# Designing a nanobody against a PqqD family chaperone

The target is a lasso peptide biosynthesis chaperone of the PqqD family, from Paenibacillaceae, possibly one domain of the full protein: MSHSLEFPNRLFTQADGNLVSDMNGEKVMLSIQSGKYYNLGEIGGRIWELIASPLSVGQITDILVNEYEVDPAECSQEVERFIQALSKEQLVRSMDALPE

The starting binder is a nanobody (VHH): QVQLVESGGGLVQAGGSLRLSCAASGSLLFMSTLGWYRQAPGKQRELVAVIISRRRINYADSVEGRSTISSDNAKNTVYLQLSSLKPEDTAVYYCNAIRPPFSSDDEPEDYWGQGTQVTVSS

Residues are numbered sequentially along each chain, without an antibody numbering scheme. All structures and binding effects here come from computation rather than measurement.

The site spans helices and a strand edge. The binder's CDR1 loop lies against the target's Ile43, Tyr68 and Glu78, with CDR2 nearby at Glu26 and Glu42. CDR3 pairs with the target's backbone at Tyr37 and Asn39, beside a hydrophobic patch formed by Tyr38, Phe82, Ala85 and Leu86. Each trial is compared with the baseline, the best design so far, beginning with the starting binder.

Trial 1. In CDR3, the F102Y replacement sharply decreases predicted affinity. The binder's Phe102 rests on all four residues of the target's hydrophobic patch. Tyrosine keeps the backbone hydrogen bond to the target's Asn39 and the contact with Phe82, but trades Tyr38, Ala85 and Leu86 for Leu40. The added hydroxyl probably fits poorly in these nonpolar surroundings.

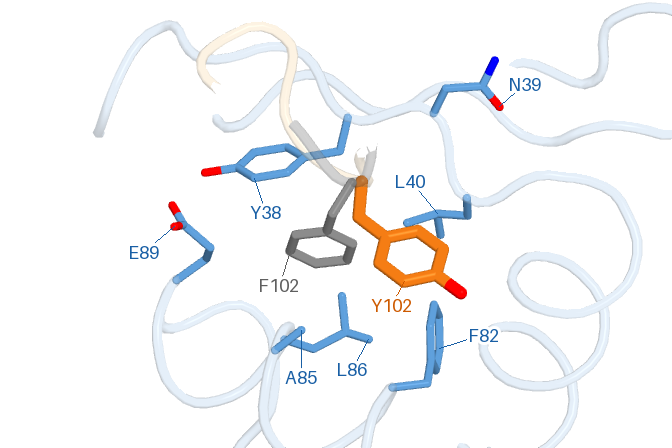
F102Y beside the target's Tyr38, Phe82, Ala85 and Leu86, with the old side chain gray, the new one orange and target residues blue. These views use one predicted model apiece and draw its polar contacts as dashes; the description keeps to bonds found in a majority of the models.

Trial 2. At the same position, F102L gives roughly equal predicted affinity. Leucine reaches the same four target residues as phenylalanine and keeps the backbone bond to Asn39. The patch seems to need a well-fitting hydrophobic group, with or without a ring. The baseline stays unchanged.

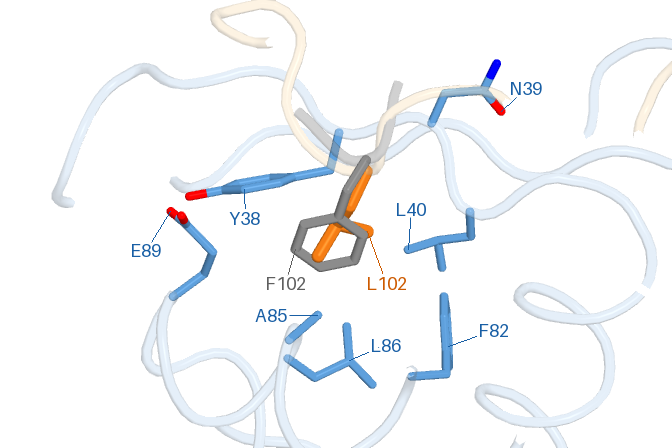
F102L among the target's Tyr38, Asn39, Phe82, Ala85 and Leu86.

Trial 3. With S104R, also in CDR3, engagement with the target likely intensifies. The binder's Ser104 makes a backbone hydrogen bond with the target's Tyr37, whereas arginine only grazes that residue, so the contacts do not explain the gain. This variant becomes the baseline.

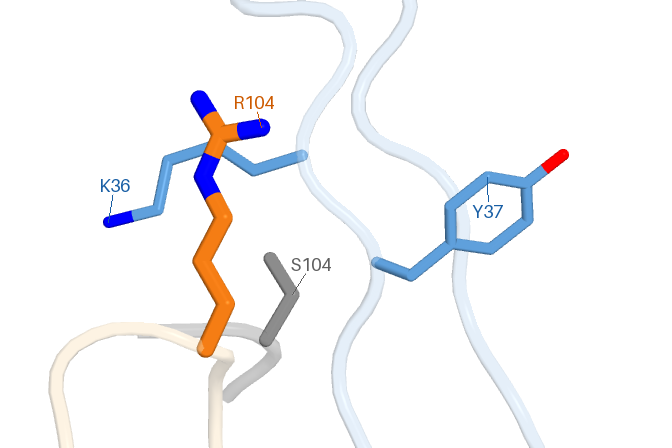
S104R near the target's Lys36 and Tyr37.

Trial 4. Together, F30L and S32R in CDR1 and R54A and R55N in CDR2 greatly decrease predicted affinity. In the baseline, the binder's Phe30 sits against the target's Ile43, Ile47, Glu78 and Phe82, while Ser32 brushes the target's Glu26. The binder's Arg54 leans on the target's Glu42, and Arg55 forms a salt bridge with it. The variant cannot be placed reliably. Losing both bulk and charge pairing could matter, but the replacements cannot be judged separately.

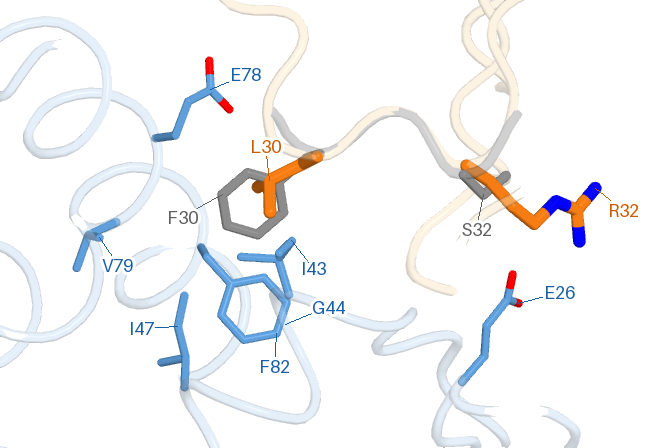
F30L and S32R with the target's Glu26, Ile43, Ile47, Glu78 and Phe82.

Trial 5. G26N, in CDR1, leaves predicted affinity about level. Neither glycine nor asparagine keeps a lasting contact with the target, so the added amide appears to have little to do. The binder keeps Gly26.

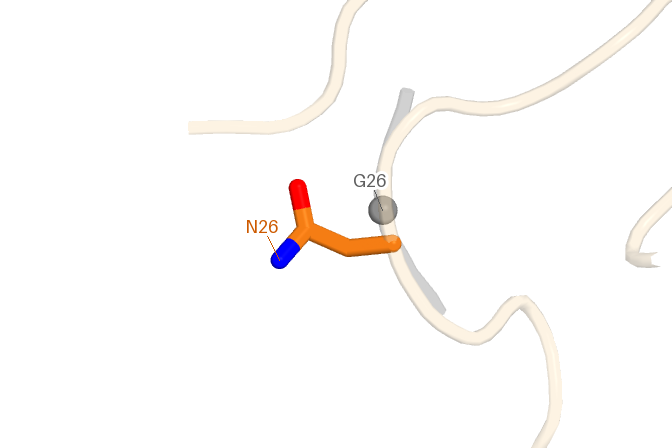
G26N, with no target residue close enough to be drawn.

Trial 6. With F30D in CDR1, S53A and R56K in CDR2, and S103T in CDR3, engagement likely fades a great deal. No dependable binding geometry emerges. Aspartate would put a negative charge among the target's hydrophobic residues and near its acidic Glu78, a plausible liability. However, alanine also removes the hydroxyl through which the binder's Ser53 can bond to the target's Glu26, and the other replacements alter side chains touching the target's Asn24 and Tyr38. No single cause is isolated.

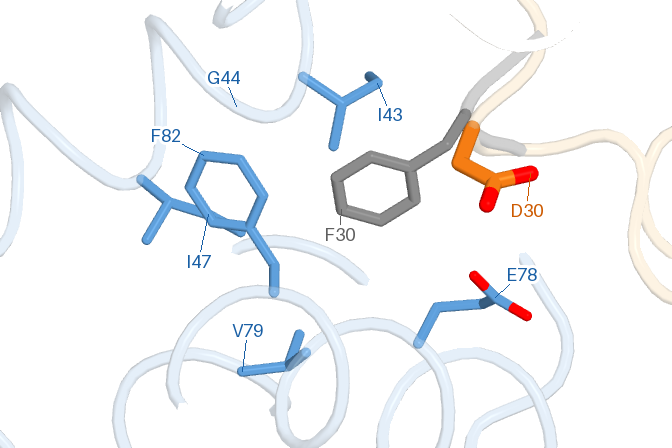
F30D, with the variant laid onto the earlier design's pose, near the target's Ile43, Ile47, Glu78 and Phe82.

Trial 7. On its own, F30L in CDR1 greatly decreases predicted affinity. Leucine still touches the target's Ile43 and Glu78 but loses Ile47 and Phe82. In this arrangement of the loop, the larger ring seems necessary to reach across the space between the target's helices.

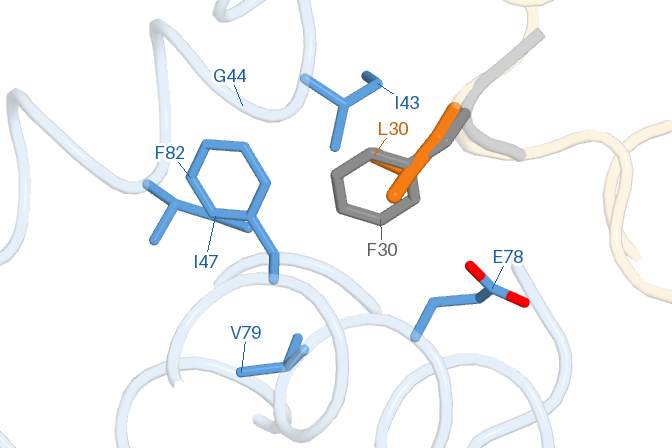
F30L facing the target's Ile43, Ile47, Glu78 and Phe82.

Trial 8. The combination of S27I and T33S in CDR1 with F102L and S103I in CDR3 gives a predicted affinity gain. The binder's Leu102 preserves phenylalanine's contacts, and Ile103 adds the target's Glu89 to serine's contact with Tyr38. Binder position 33 has no stable contact before or after.

CDR1 appears to resettle. The binder's residue 27 leaves the target's Glu78, and the backbones of Gly26 and Ile27 now hydrogen-bond to the target's Glu74. The binder's Leu28 gains the target's Val70 and Glu74, while Phe30 loses the target's Ile47 and Glu78. No single replacement can take the credit, and all four enter the baseline.

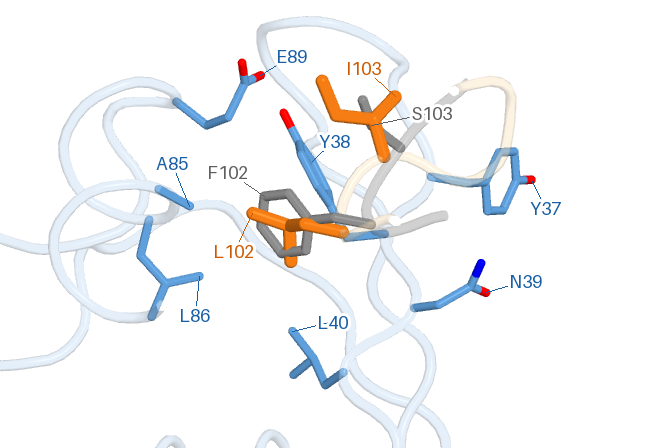
F102L and S103I beside the target's Tyr38, Ala85, Leu86 and Glu89.

Trial 9. With R55Y in CDR2 and R99S, P101Y and I103R in CDR3, engagement likely weakens sharply. The replacements remove the binder's Arg55 and Arg99, which form salt bridges with the target's Glu42 and Glu78 respectively. They also swap out a proline that skims the target's Asn39 and an isoleucine resting on Tyr38 and Glu89. The variant's placement is uncertain, so the lost charge pairs are only one possible cause.

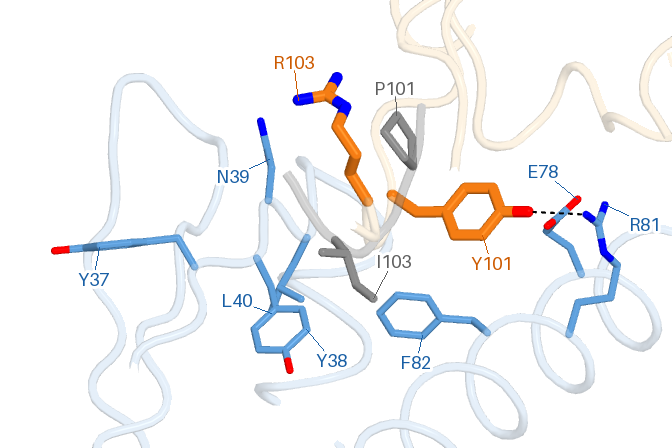
I103R and P101Y near the target's Tyr38, Asn39, Glu78 and Arg81.

Trial 10. Within CDR3, R99Q strongly decreases predicted affinity. The binder's Arg99 forms a salt bridge with the target's Glu78 and lies against Arg81, despite their like charges. Neutral glutamine keeps only a hydrogen bond to Glu78, and backbone bonds from CDR1 to the target's Glu74 and Glu78 disappear. The salt bridge seems to outweigh any repulsion from Arg81.

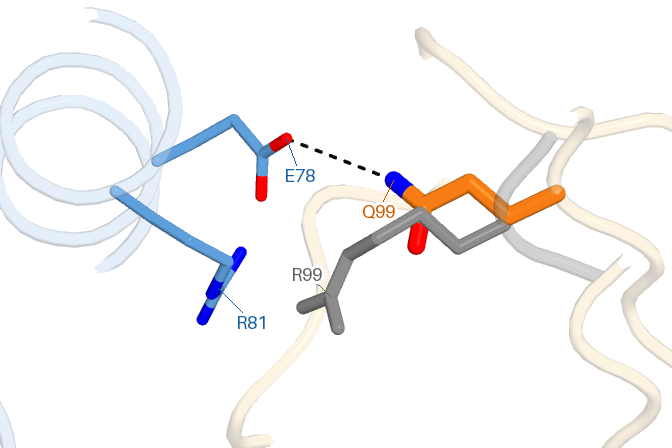
R99Q beside the target's Glu78 and Arg81.

Trial 11. L28W, in CDR1, brings a predicted affinity loss. The binder's Leu28 nestles against the target's Val70, Glu74, Cys75 and Glu78. Tryptophan keeps these contacts and adds Ile43, but loses the backbone hydrogen bond to Glu78. Other bonds to the target's Glu74, Tyr68 and Glu69 go too, suggesting that the bulky ring nudges the neighboring binder backbone out of position.

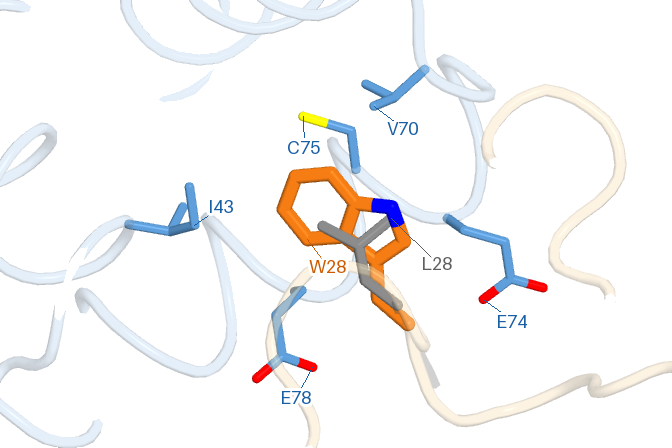
L28W among the target's Ile43, Val70, Glu74, Cys75 and Glu78.

Trial 12. With L102Y in CDR3, engagement likely fades. Tyrosine keeps the backbone bond to the target's Asn39 and adds another hydrogen bond to it, but gives up all of leucine's contacts with the hydrophobic patch. The binder shifts, gaining CDR2 contacts while losing CDR1's bonds to the target's Glu74. As in trial 1, the patch appears ill-suited to a polar-tipped ring.

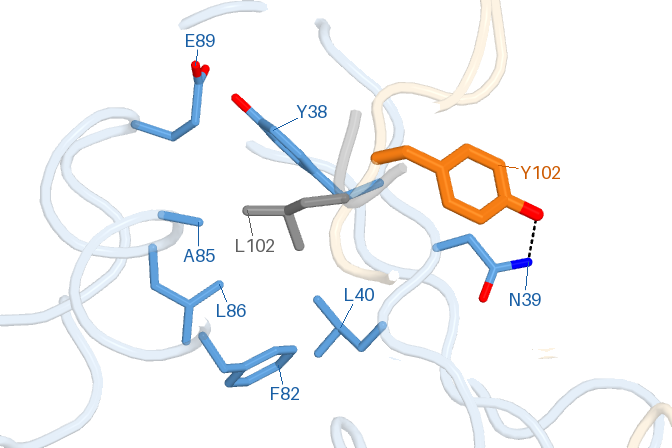
L102Y near the target's Tyr38, Asn39, Phe82, Ala85 and Leu86.

Trial 13. The P101Q replacement in CDR3 greatly decreases predicted affinity. Both side chains make only marginal contact with the target's Asn39, so direct contacts offer no explanation. Proline restricts its own backbone and may hold the loop in a useful shape. CDR1 also loses bonds to the target's Glu74 and Glu78, hinting at a wider disturbance.

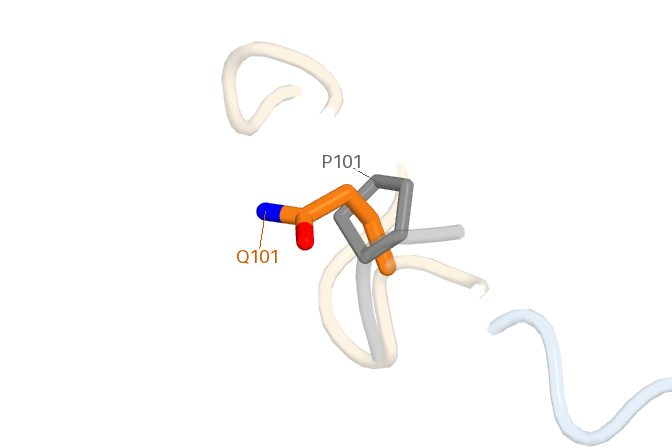
P101Q, with no target residue close enough to be drawn.

Trial 14. R99I, in CDR3, gives a predicted affinity loss. Isoleucine makes no lasting target contact, forfeiting arginine's salt bridge with the target's Glu78 and its contact with Arg81. A short, uncharged side chain seems unable to serve this polar spot. The contacts do not explain why the loss is smaller than with glutamine.

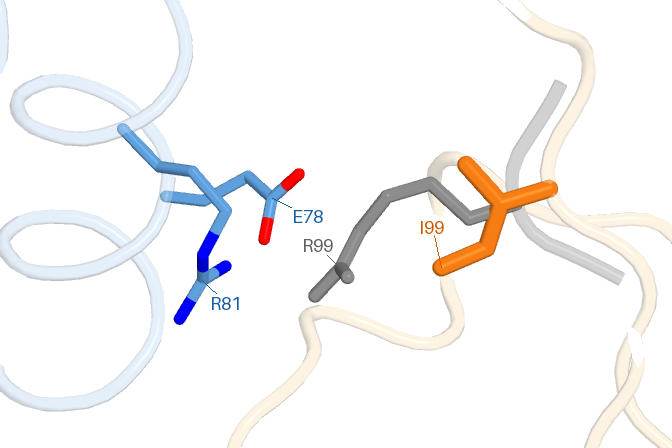
R99I beside the target's Glu78 and Arg81.

Trial 15. With G26Y, L28A and F30Q in CDR1 and E109L in CDR3, engagement likely falls steeply. The binder's Gly26 bonds to the target's Glu74 through its backbone, while Leu28 and Phe30 together cover the target's surface around Ile43, Tyr68, Val70 and Cys75. The binder's Glu109 forms a salt bridge with the target's Arg81. The variant has no reliable placement. Reduced hydrophobic contact and the missing charge could both contribute.

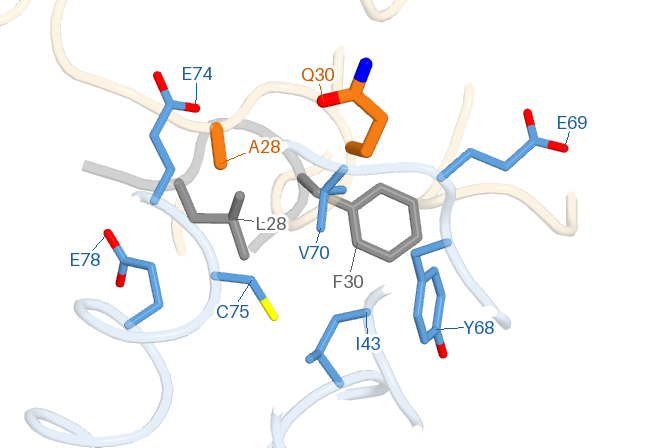
L28A and F30Q near the target's Ile43, Tyr68, Val70, Glu74 and Glu78.

Trial 16. Within CDR3, R99F decreases predicted affinity. Phenylalanine holds no stable contact with the target, so arginine's interactions with Glu78 and Arg81 are lost. The binder's Leu102 also loses the target's Phe82. Bulk apparently cannot stand in for arginine's reach and positive charge.

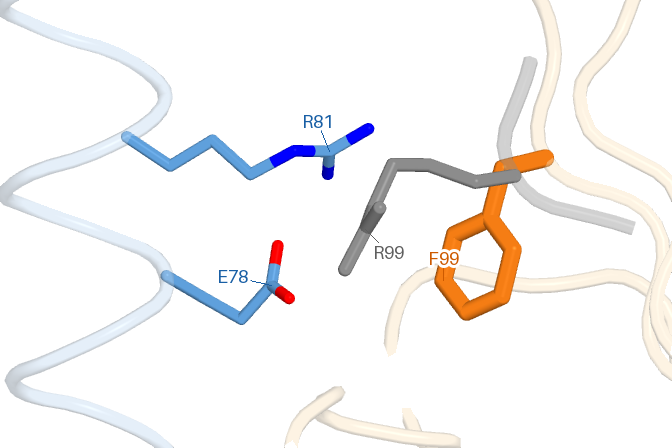
R99F beside the target's Glu78 and Arg81.

Trial 17. F30L in CDR1, made on the present baseline, gives a predicted affinity gain. The binder's Phe30 now rests on the target's Ile43, Tyr68 and Val70, and leucine keeps all three. Unlike in trial 7, there is no contact with the target's Ile47 or Phe82 to lose, which may explain why the smaller side chain is tolerated. The gain itself is harder to trace, though the binder's Arg54 picks up the target's Tyr68 and Arg104 picks up Asn39. The replacement is kept.

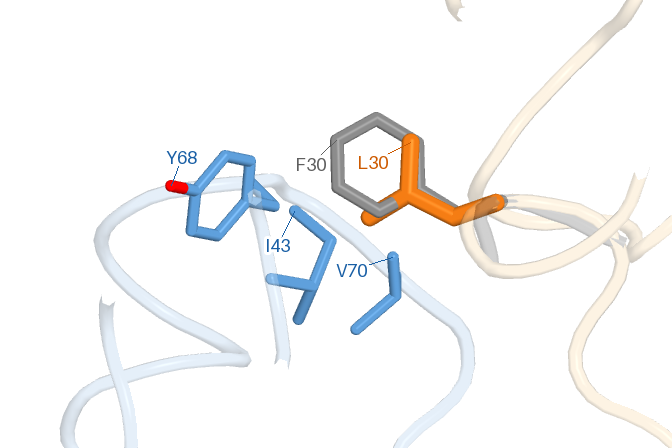
F30L against the target's Ile43, Tyr68 and Val70.

The best design overall carries S27I, F30L, T33S, F102L, S103I and S104R. Its interface is modelled with confidence, and its predicted binding is far better than the starting binder's.

Final sequence: QVQLVESGGGLVQAGGSLRLSCAASGILLLMSSLGWYRQAPGKQRELVAVIISRRRINYADSVEGRSTISSDNAKNTVYLQLSSLKPEDTAVYYCNAIRPPLIRDDEPEDYWGQGTQVTVSS

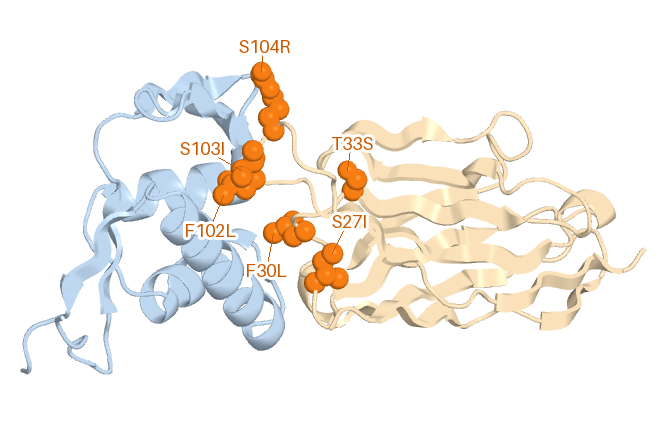
The final complex, with the target pale blue, the binder pale orange and side chains that differ from the start shown as orange spheres.

## What the target wants from a binder

In CDR3, the predictions favor leucine or phenylalanine at binder position 102, covering the target's Tyr38, Phe82, Ala85 and Leu86 while the backbone pairs with Asn39. They also favor arginine at 99 for the target's Glu78, proline at 101, probably for loop shape, and arginine at 104, which ends up against the target's Tyr37 and Asn39.

In CDR1, they favor moderate hydrophobic bulk around the target's Ile43, Tyr68, Val70 and Cys75, leaving the binder's backbone free to bond to Glu74 and Glu78. Leucine suits binder position 28. Position 30 depends on how the loop sits: phenylalanine does better when it reaches the target's Ile47 and Phe82, and leucine when it faces Tyr68 and Val70.

The final model also pairs the binder's Ser53 with the target's Glu26, Arg54 with Glu42, Ile103 with Tyr38 and Glu89, and Glu109 with Arg81, though none of these binder residues is tested alone. The predictions argue against tyrosine at 102, tryptophan at 28, glutamine at 101 and uncharged replacements at 99.